Side-chain swaps in a minibinder against an EscE/YscE/SsaE family co-chaperone

The target was an EscE/YscE/SsaE family type III secretion system needle protein co-chaperone from Endozoicomonadaceae.

Target sequence: MGKINNQTSQEEIKISELEERLIHDQSSDFRDHLMSQLFDQLIKLKNLRNKGMSPEEYNRIESLILAVSAAGETVSKAWDKHHKKSLQPSI

Starting binder sequence: SSAAQEFKEAADNFDPDGDEESKKKLFKSYRKVTKEALGEEEEEEDEEEVEEELARLGMSAQQLVISVAFNAIAVTDIIAN

Here is the predicted structure of the unmutated complex.
Amino acid sequence: MGKINNQTSQEEIKISELEERLIHDQSSDFRDHLMSQLFDQLIKLKNLRNKGMSPEEYNRIESLILAVSAAGETVSKAWDKHHKKSLQPSI
Amino acid sequence: SSAAQEFKEAADNFDPDGDEESKKKLFKSYRKVTKEALGEEEEEEDEEEVEEELARLGMSAQQLVISVAFNAIAVTDIIAN
């Protein structure tokens, strides 16, 4: 009889479970959820940048804006690899 | 900044089916960006240390992508607040 461990990673989110969610995400609901959260953070960063700040802070925010955009790019690439398969590349 | 540029390049070249170098560059560059954004001391990790840590964690390309996304959300939340 196996042991039940339904609390294996409440705080440390089971990355393997999230990976399976992305792989089985045929409707793109999970991808869209991640992208939406990243987009919200991107908007927060851009709004923060519009306020006055030191040149050093400005540069760090600029860097993070680039990083959040790149993170979204990796999520999209991972989803596309498992669901689009390049069967019909977009125009 | 050079850290953000490295991360963007790593993301641009990232291949989820791909090689260990792709995962290593993404992991290393994102850790640099995160620490720089939080104003922490920049650390100088060589590639061998990054490879050992990544291998020890055993993350697949997909797991790394998700970890990066959640960390980007969390870091931005800290800074925006």

All structures were computer models, and the effects on binding were predicted from them rather than measured.

The first candidate swapped Ile73 to Phe in the binder's fourth helix, where the isoleucine lay against target Gln37, Leu38 and Gln41. The predicted effect was negative, and the starting design remained the incumbent. No reliable bound arrangement emerged, perhaps because a rigid ring fitted poorly where a smaller, branched side chain had sat.

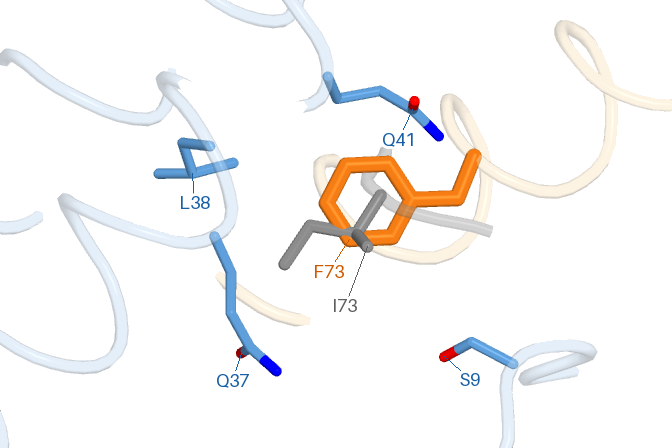
Binder Ile73 to Phe near target Gln37, Leu38 and Gln41, with the old side chain gray, the new one orange and target residues blue. These views use one predicted model apiece and draw its polar contacts as dashes; the text counts only contacts that most of the models share.

Further along that helix, binder Thr76, which rested on target Gln41 and Leu45, was changed to Val. The modelled interface improved greatly, and this candidate became the incumbent. Valine kept the same partners, although binder Val68 loosened its contact with target Ala71. Valine has nearly the shape of threonine, with a methyl in place of the hydroxyl, so the gain probably came from setting a fully nonpolar group against Leu45.

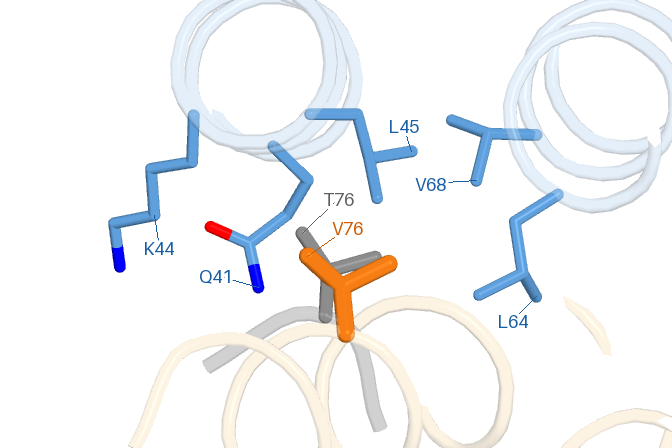
Binder Thr76 to Val, with target Gln41, Leu45 and Val68.

The neighboring swap, Asp77 to Asn, altered a binder residue that hydrogen-bonded to target Gln41 and formed a salt bridge with target Lys44. It was predicted to diminish binding and was dropped. Asparagine retained only a hydrogen bond to Lys44, while the binder's Lys8 lost a salt bridge to target Glu73 and its Ile73 lost a backbone hydrogen bond to Gln41. With size almost unchanged, the missing negative charge was the likely cause.

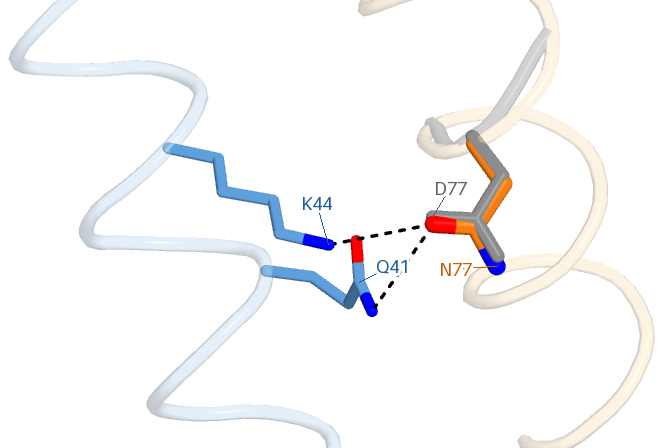
Binder Asp77 to Asn, with target Gln41 and Lys44.

Binder Ala72, also in the fourth helix, only grazed target Leu38, Val68 and Ala71 before a swap to Asp. The modelled interface deteriorated sharply, leaving the incumbent in place. The complex could not be modelled with confidence. A carboxylate among these nonpolar residues would presumably give up water without finding a compensating partner.

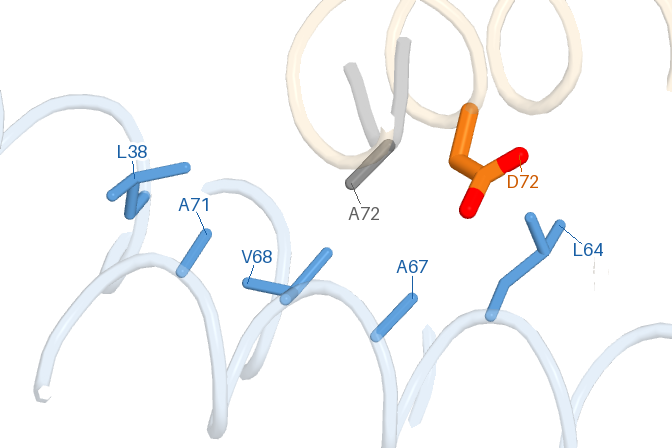
Binder Ala72 to Asp, with target Leu38, Val68 and Ala71.

In the loop after the binder's first helix, Phe14 was changed to Ile. Its ring had covered target Thr74, and its backbone had hydrogen-bonded to target Lys77. The predicted effect was strongly negative, and the swap was discarded. No dependable binding geometry was found, but the shorter, branched isoleucine may have lacked the reach and flat surface needed to hold this loop in place.

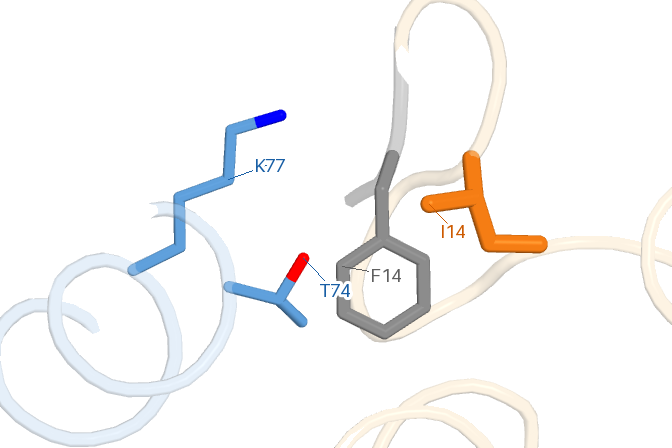
Binder Phe14 to Ile, with target Thr74 and Lys77.

The next candidate paired Gln62 to Glu with Val76 to Ile, both in the fourth helix. Binder Gln62 had touched target Glu19 and hydrogen-bonded to His82, while binder Val76 met target Gln41 and Leu45. Together they were predicted to diminish binding greatly, and neither was kept. Glu62 gained a salt bridge to target Lys81 but brought its charge close to Glu19. Ile76 additionally reached target Val68, and binder Ile79 came away from target Leu64. Repulsion, crowding or both could have been responsible.

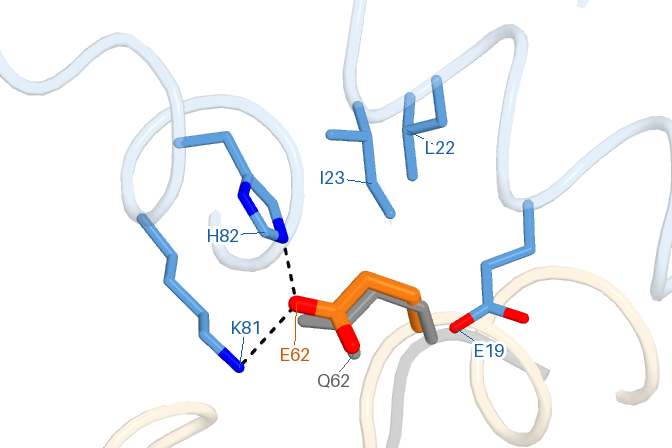
Binder Gln62 to Glu, with target Glu19, Lys81 and His82.

Another pair was Asn13 to Gln and Ile73 to Gln. Binder Asn13, at the end of the first helix, brushed target Lys77; binder Ile73 lay on target Gln37, Leu38 and Gln41. The modelled interface deteriorated badly, so the incumbent stood. There was no trustworthy complex to inspect. Placing a polar amide against Leu38 was a plausible cause, though the swap at position 13 could not be cleared.

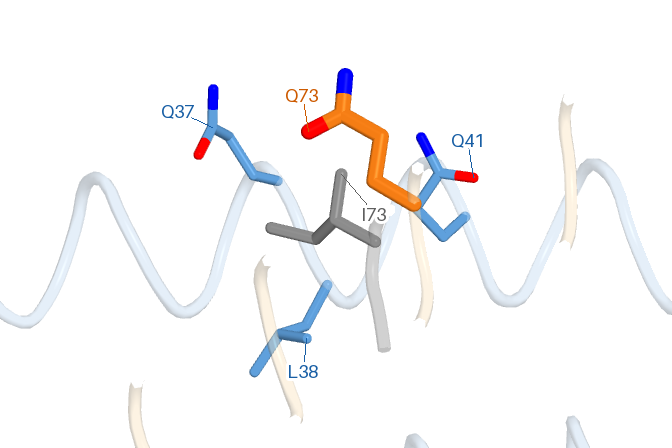
Binder Ile73 to Gln, with target Gln37, Leu38 and Gln41.

Binder Val76, against target Gln41 and Leu45, was then changed to Ala. The predicted effect was large and negative, and valine stayed. Alanine still touched both residues, but binder Ile73 parted from Gln41 and binder Asp77 lost its salt bridge to target Lys44. Being nonpolar was apparently not enough here: the bulk of valine seemed to keep the adjoining contacts aligned.

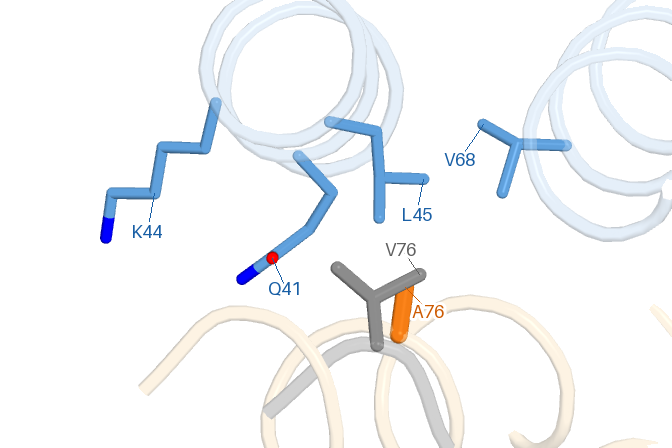
Binder Val76 to Ala, with target Gln41, Lys44 and Leu45.

One candidate combined Asp12 to Glu in the first helix with Phe70 to Tyr in the fourth. Binder Asp12 sat near the like charge of target Glu73 and bonded to Lys77 through its backbone; binder Phe70 leaned on target Leu18 and Leu34. Predicted binding was essentially unchanged, and the incumbent was retained. Both new residues repeated the old contacts, although binder Lys8 lost its salt bridge. Preserving the charge and the ring probably left the interface much as it was.

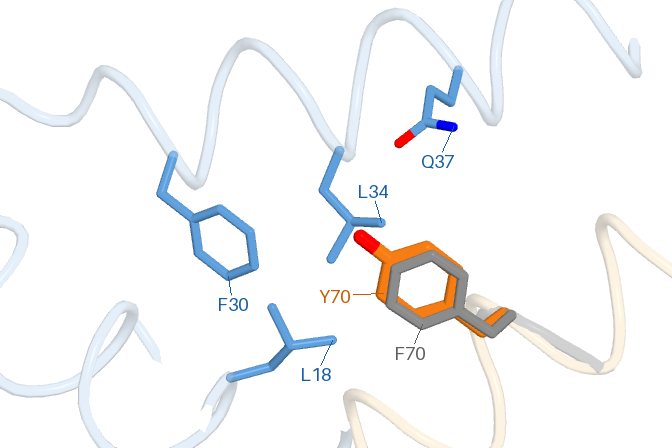
Binder Phe70 to Tyr, with target Leu18, Phe30 and Leu34.

Val68 to Ile and Phe70 to Leu came next, both in the binder's fourth helix. The valine had been in slight contact with target Ala71, and the phenylalanine had rested on target Leu18 and Leu34. The pair was predicted to boost binding and was carried into a new incumbent. Ile68 still only skimmed Ala71, while Leu70 lightly touched target Ile15, Leu18 and Leu34. These sparse contacts did not explain the gain, and neither swap could be credited alone.

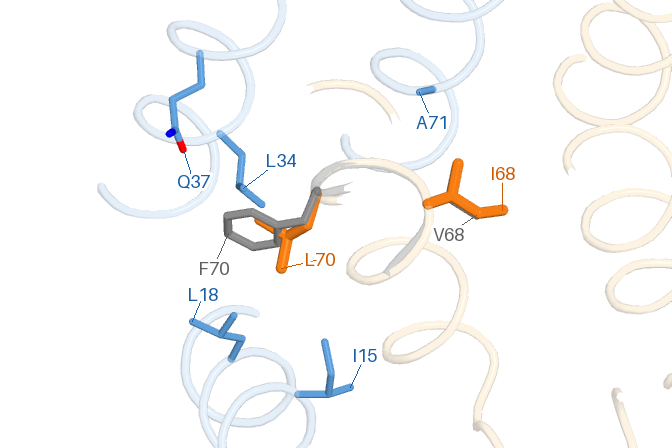
Binder Phe70 to Leu and Val68 to Ile, with target Ile15, Leu18, Leu34 and Ala71.

The following candidate joined Phe7 to Trp with Ile66 to Leu. Binder Phe7, in the first helix, lay across target Ala67, Ala70 and Ala71; binder Ile66, in the fourth, met target Leu18, Glu19 and Leu22. The modelled interface deteriorated, and the pair was set aside. Trp7 kept the alanine contacts and added a hydrogen bond to the backbone of Ala67, while Leu66 no longer reached Leu22. The larger ring may have fitted awkwardly, but this comparison could not separate the swaps.

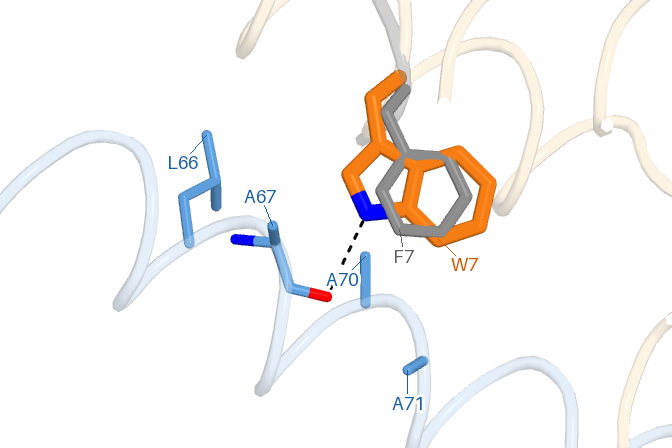
Binder Phe7 to Trp, with target Ala67, Ala70 and Ala71.

Binder Leu70, in light contact with target Ile15, Leu18 and Leu34, was swapped to Gln. The predicted effect was negative, so leucine remained. Glutamine grazed only Leu18 and Leu34; meanwhile binder Gln62 separated from target His82, and binder Ile66 from target Glu19. Even a loosely packed position appeared to need a largely nonpolar side chain when it faced this oily patch.

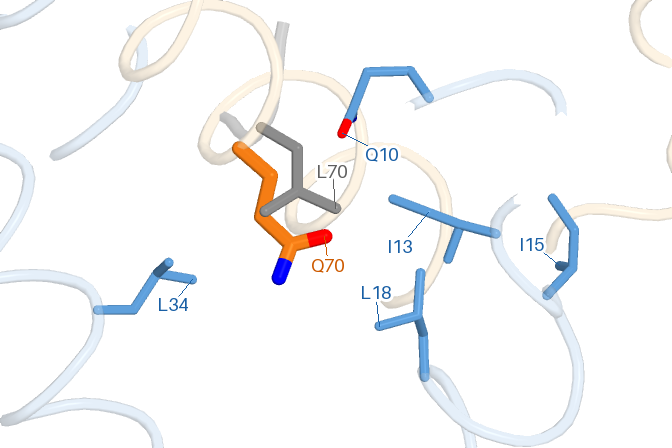
Binder Leu70 to Gln, with target Ile15, Leu18 and Leu34.

In the first helix, binder Lys8 was changed to Leu. It had lain along target Leu66 and formed a salt bridge with target Glu73. The modelled interface neither improved nor deteriorated appreciably, and the incumbent held. Leucine gave up both contacts and merely brushed target Ala70, while binder Val75 gained contact with target Leu64. The salt bridge probably contributed little, as is common where water competes for the charges.

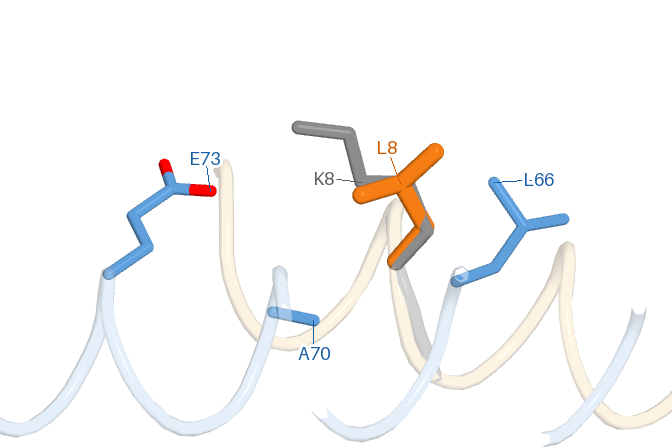
Binder Lys8 to Leu, with target Leu66, Ala70 and Glu73.

Ile66 to Leu was then tried alone, at the binder position facing target Leu18, Glu19 and Leu22. The modelled interface improved, making this candidate the incumbent. Leucine exchanged Leu22 for target Phe30, while binder Gln62 and Val75 gained contact with target Lys81 and Leu64, respectively. Branching farther from the backbone may have suited both this pocket and the binder's helix. The result also pointed to Trp7 as the liability in the earlier pair, despite its extra hydrogen bond.

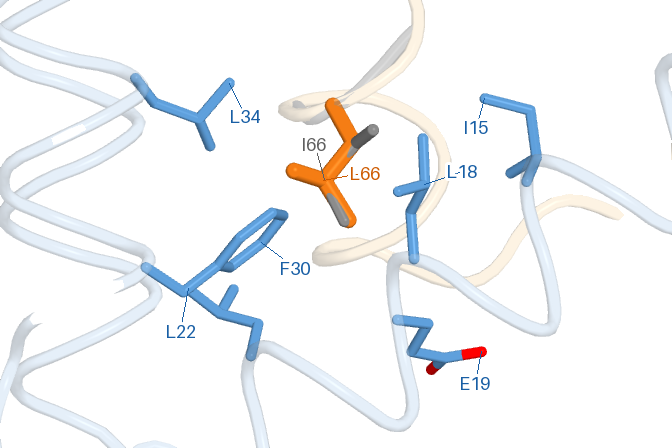
Binder Ile66 to Leu, with target Leu18, Glu19, Leu22 and Phe30.

Pro16 to Glu was combined with Ala72 to Gly. The binder's loop proline nestled against target Lys77, Ala78 and Lys81, with a backbone hydrogen bond to Lys81, whereas its Ala72 scarcely reached target Val68. This candidate was predicted to diminish binding severely and was not adopted. Its placement on the target was uncertain. Removing proline can slacken a loop and introducing glycine can destabilize a helix, so either swap might have cost the binder its shape.

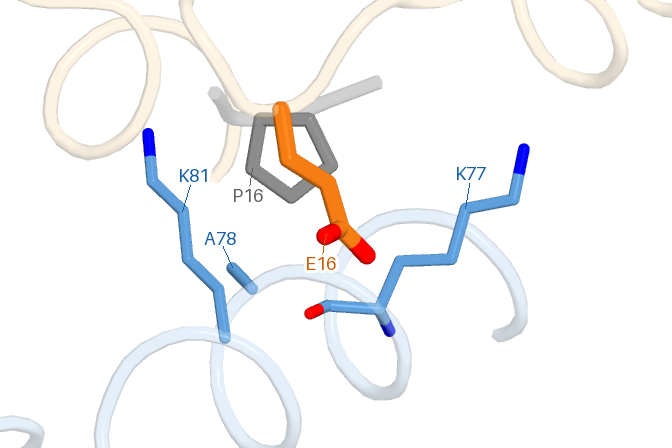
Binder Pro16 to Glu, with target Lys77, Ala78 and Lys81.

In the binder's second helix, Leu26, which touched target Thr74, was swapped to Phe. The effect on predicted binding was negative, and the incumbent was kept. The ring still met Thr74, but the binder's Phe7, Phe14 and Val65 lost contact with target Ala71, Thr74 and Ala78, respectively. The added bulk seemed to wedge its neighbors away from the target helix.

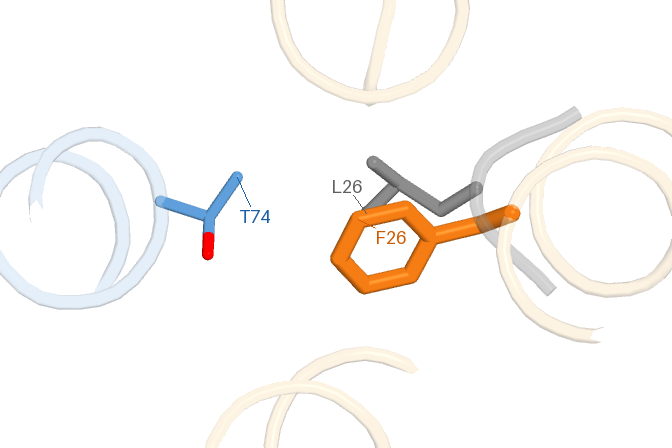
Binder Leu26 to Phe, with target Thr74.

A further candidate carried Lys8 to Tyr and Gln63 to Val. Binder Lys8 contacted target Leu66 and Glu73; binder Gln63, in the fourth helix, touched target Ile15 and hydrogen-bonded to Ser16 and Glu19. The modelled interface deteriorated markedly, and both swaps were rejected. Tyr8 kept only Leu66, and Val63 touched Ile15 and Glu19 without the hydrogen bonds. Since leucine had shown the lysine's salt bridge to be dispensable, suspicion fell on Val63, though tyrosine may have contributed.

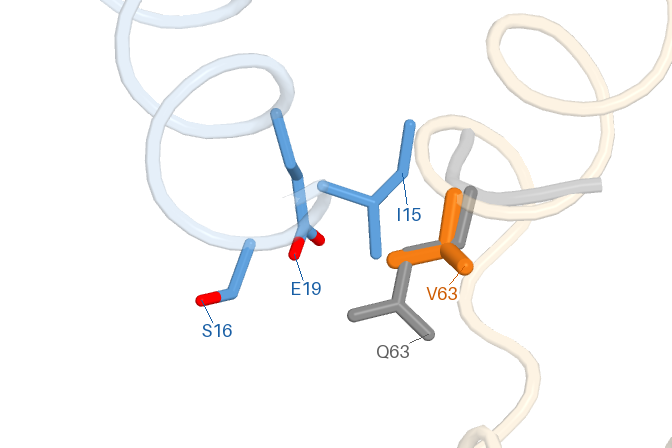
Binder Gln63 to Val, with target Ile15, Ser16 and Glu19.

Binder Ala37, on the second helix and against target Leu64, was changed to Val. The predicted effect was neutral, and alanine was retained. Valine touched the same leucine and nothing new, suggesting room for a little more bulk but no reward for it.

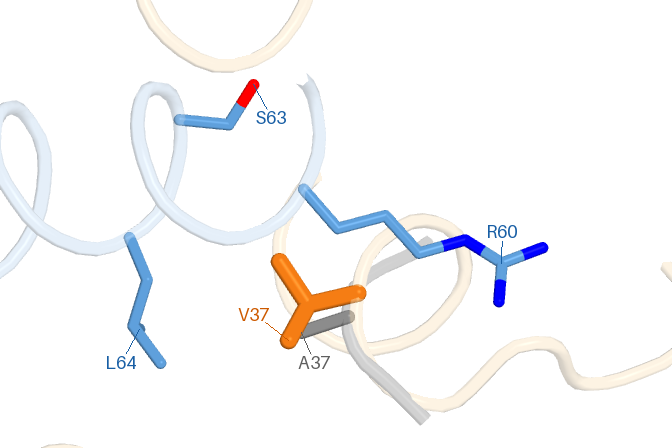
Binder Ala37 to Val, with target Arg60, Ser63 and Leu64.

The best design overall carried Ile66 to Leu, Val68 to Ile, Phe70 to Leu and Thr76 to Val. Its interface was modelled with confidence, and it was predicted to bind far better than the starting design.

Final binder sequence: SSAAQEFKEAADNFDPDGDEESKKKLFKSYRKVTKEALGEEEEEEDEEEVEEELARLGMSAQQLVLSIALNAIAVVDIIAN

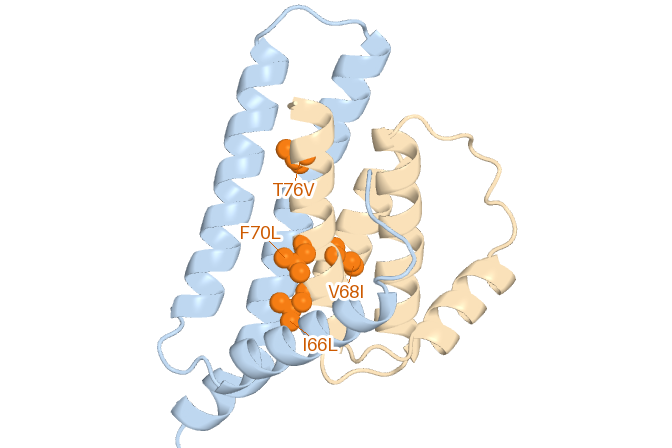
The final complex, with the target pale blue, the binder pale orange and side chains that differ from the start as orange spheres.

Against this target, the predictions favored closely sized nonpolar side chains along the binder's fourth helix: valine at 76 against target Leu45, isoleucine at 73 against Leu38, and leucine at 66 against Leu18 and Phe30. Leucine at 70 and isoleucine at 68 were favored as a pair, and alanine suited the nonpolar surroundings of 72. Along the target helix running from Ala67 to Lys81, the models preferred keeping binder Phe7, Phe14 and Leu26, and possibly Pro16.

Among polar contacts, the predictions favored a negative charge at binder position 77 for target Lys44 and, less certainly, glutamines at 62 and 63 beside target Glu19. Binder positions 8 and 37 tolerated leucine and valine, respectively. The changes to avoid, on these predictions, were larger rings at 7, 26 or 73, loss of the ring at 14, shrinking 76, and charged or strongly polar groups facing the target's leucine-rich surface.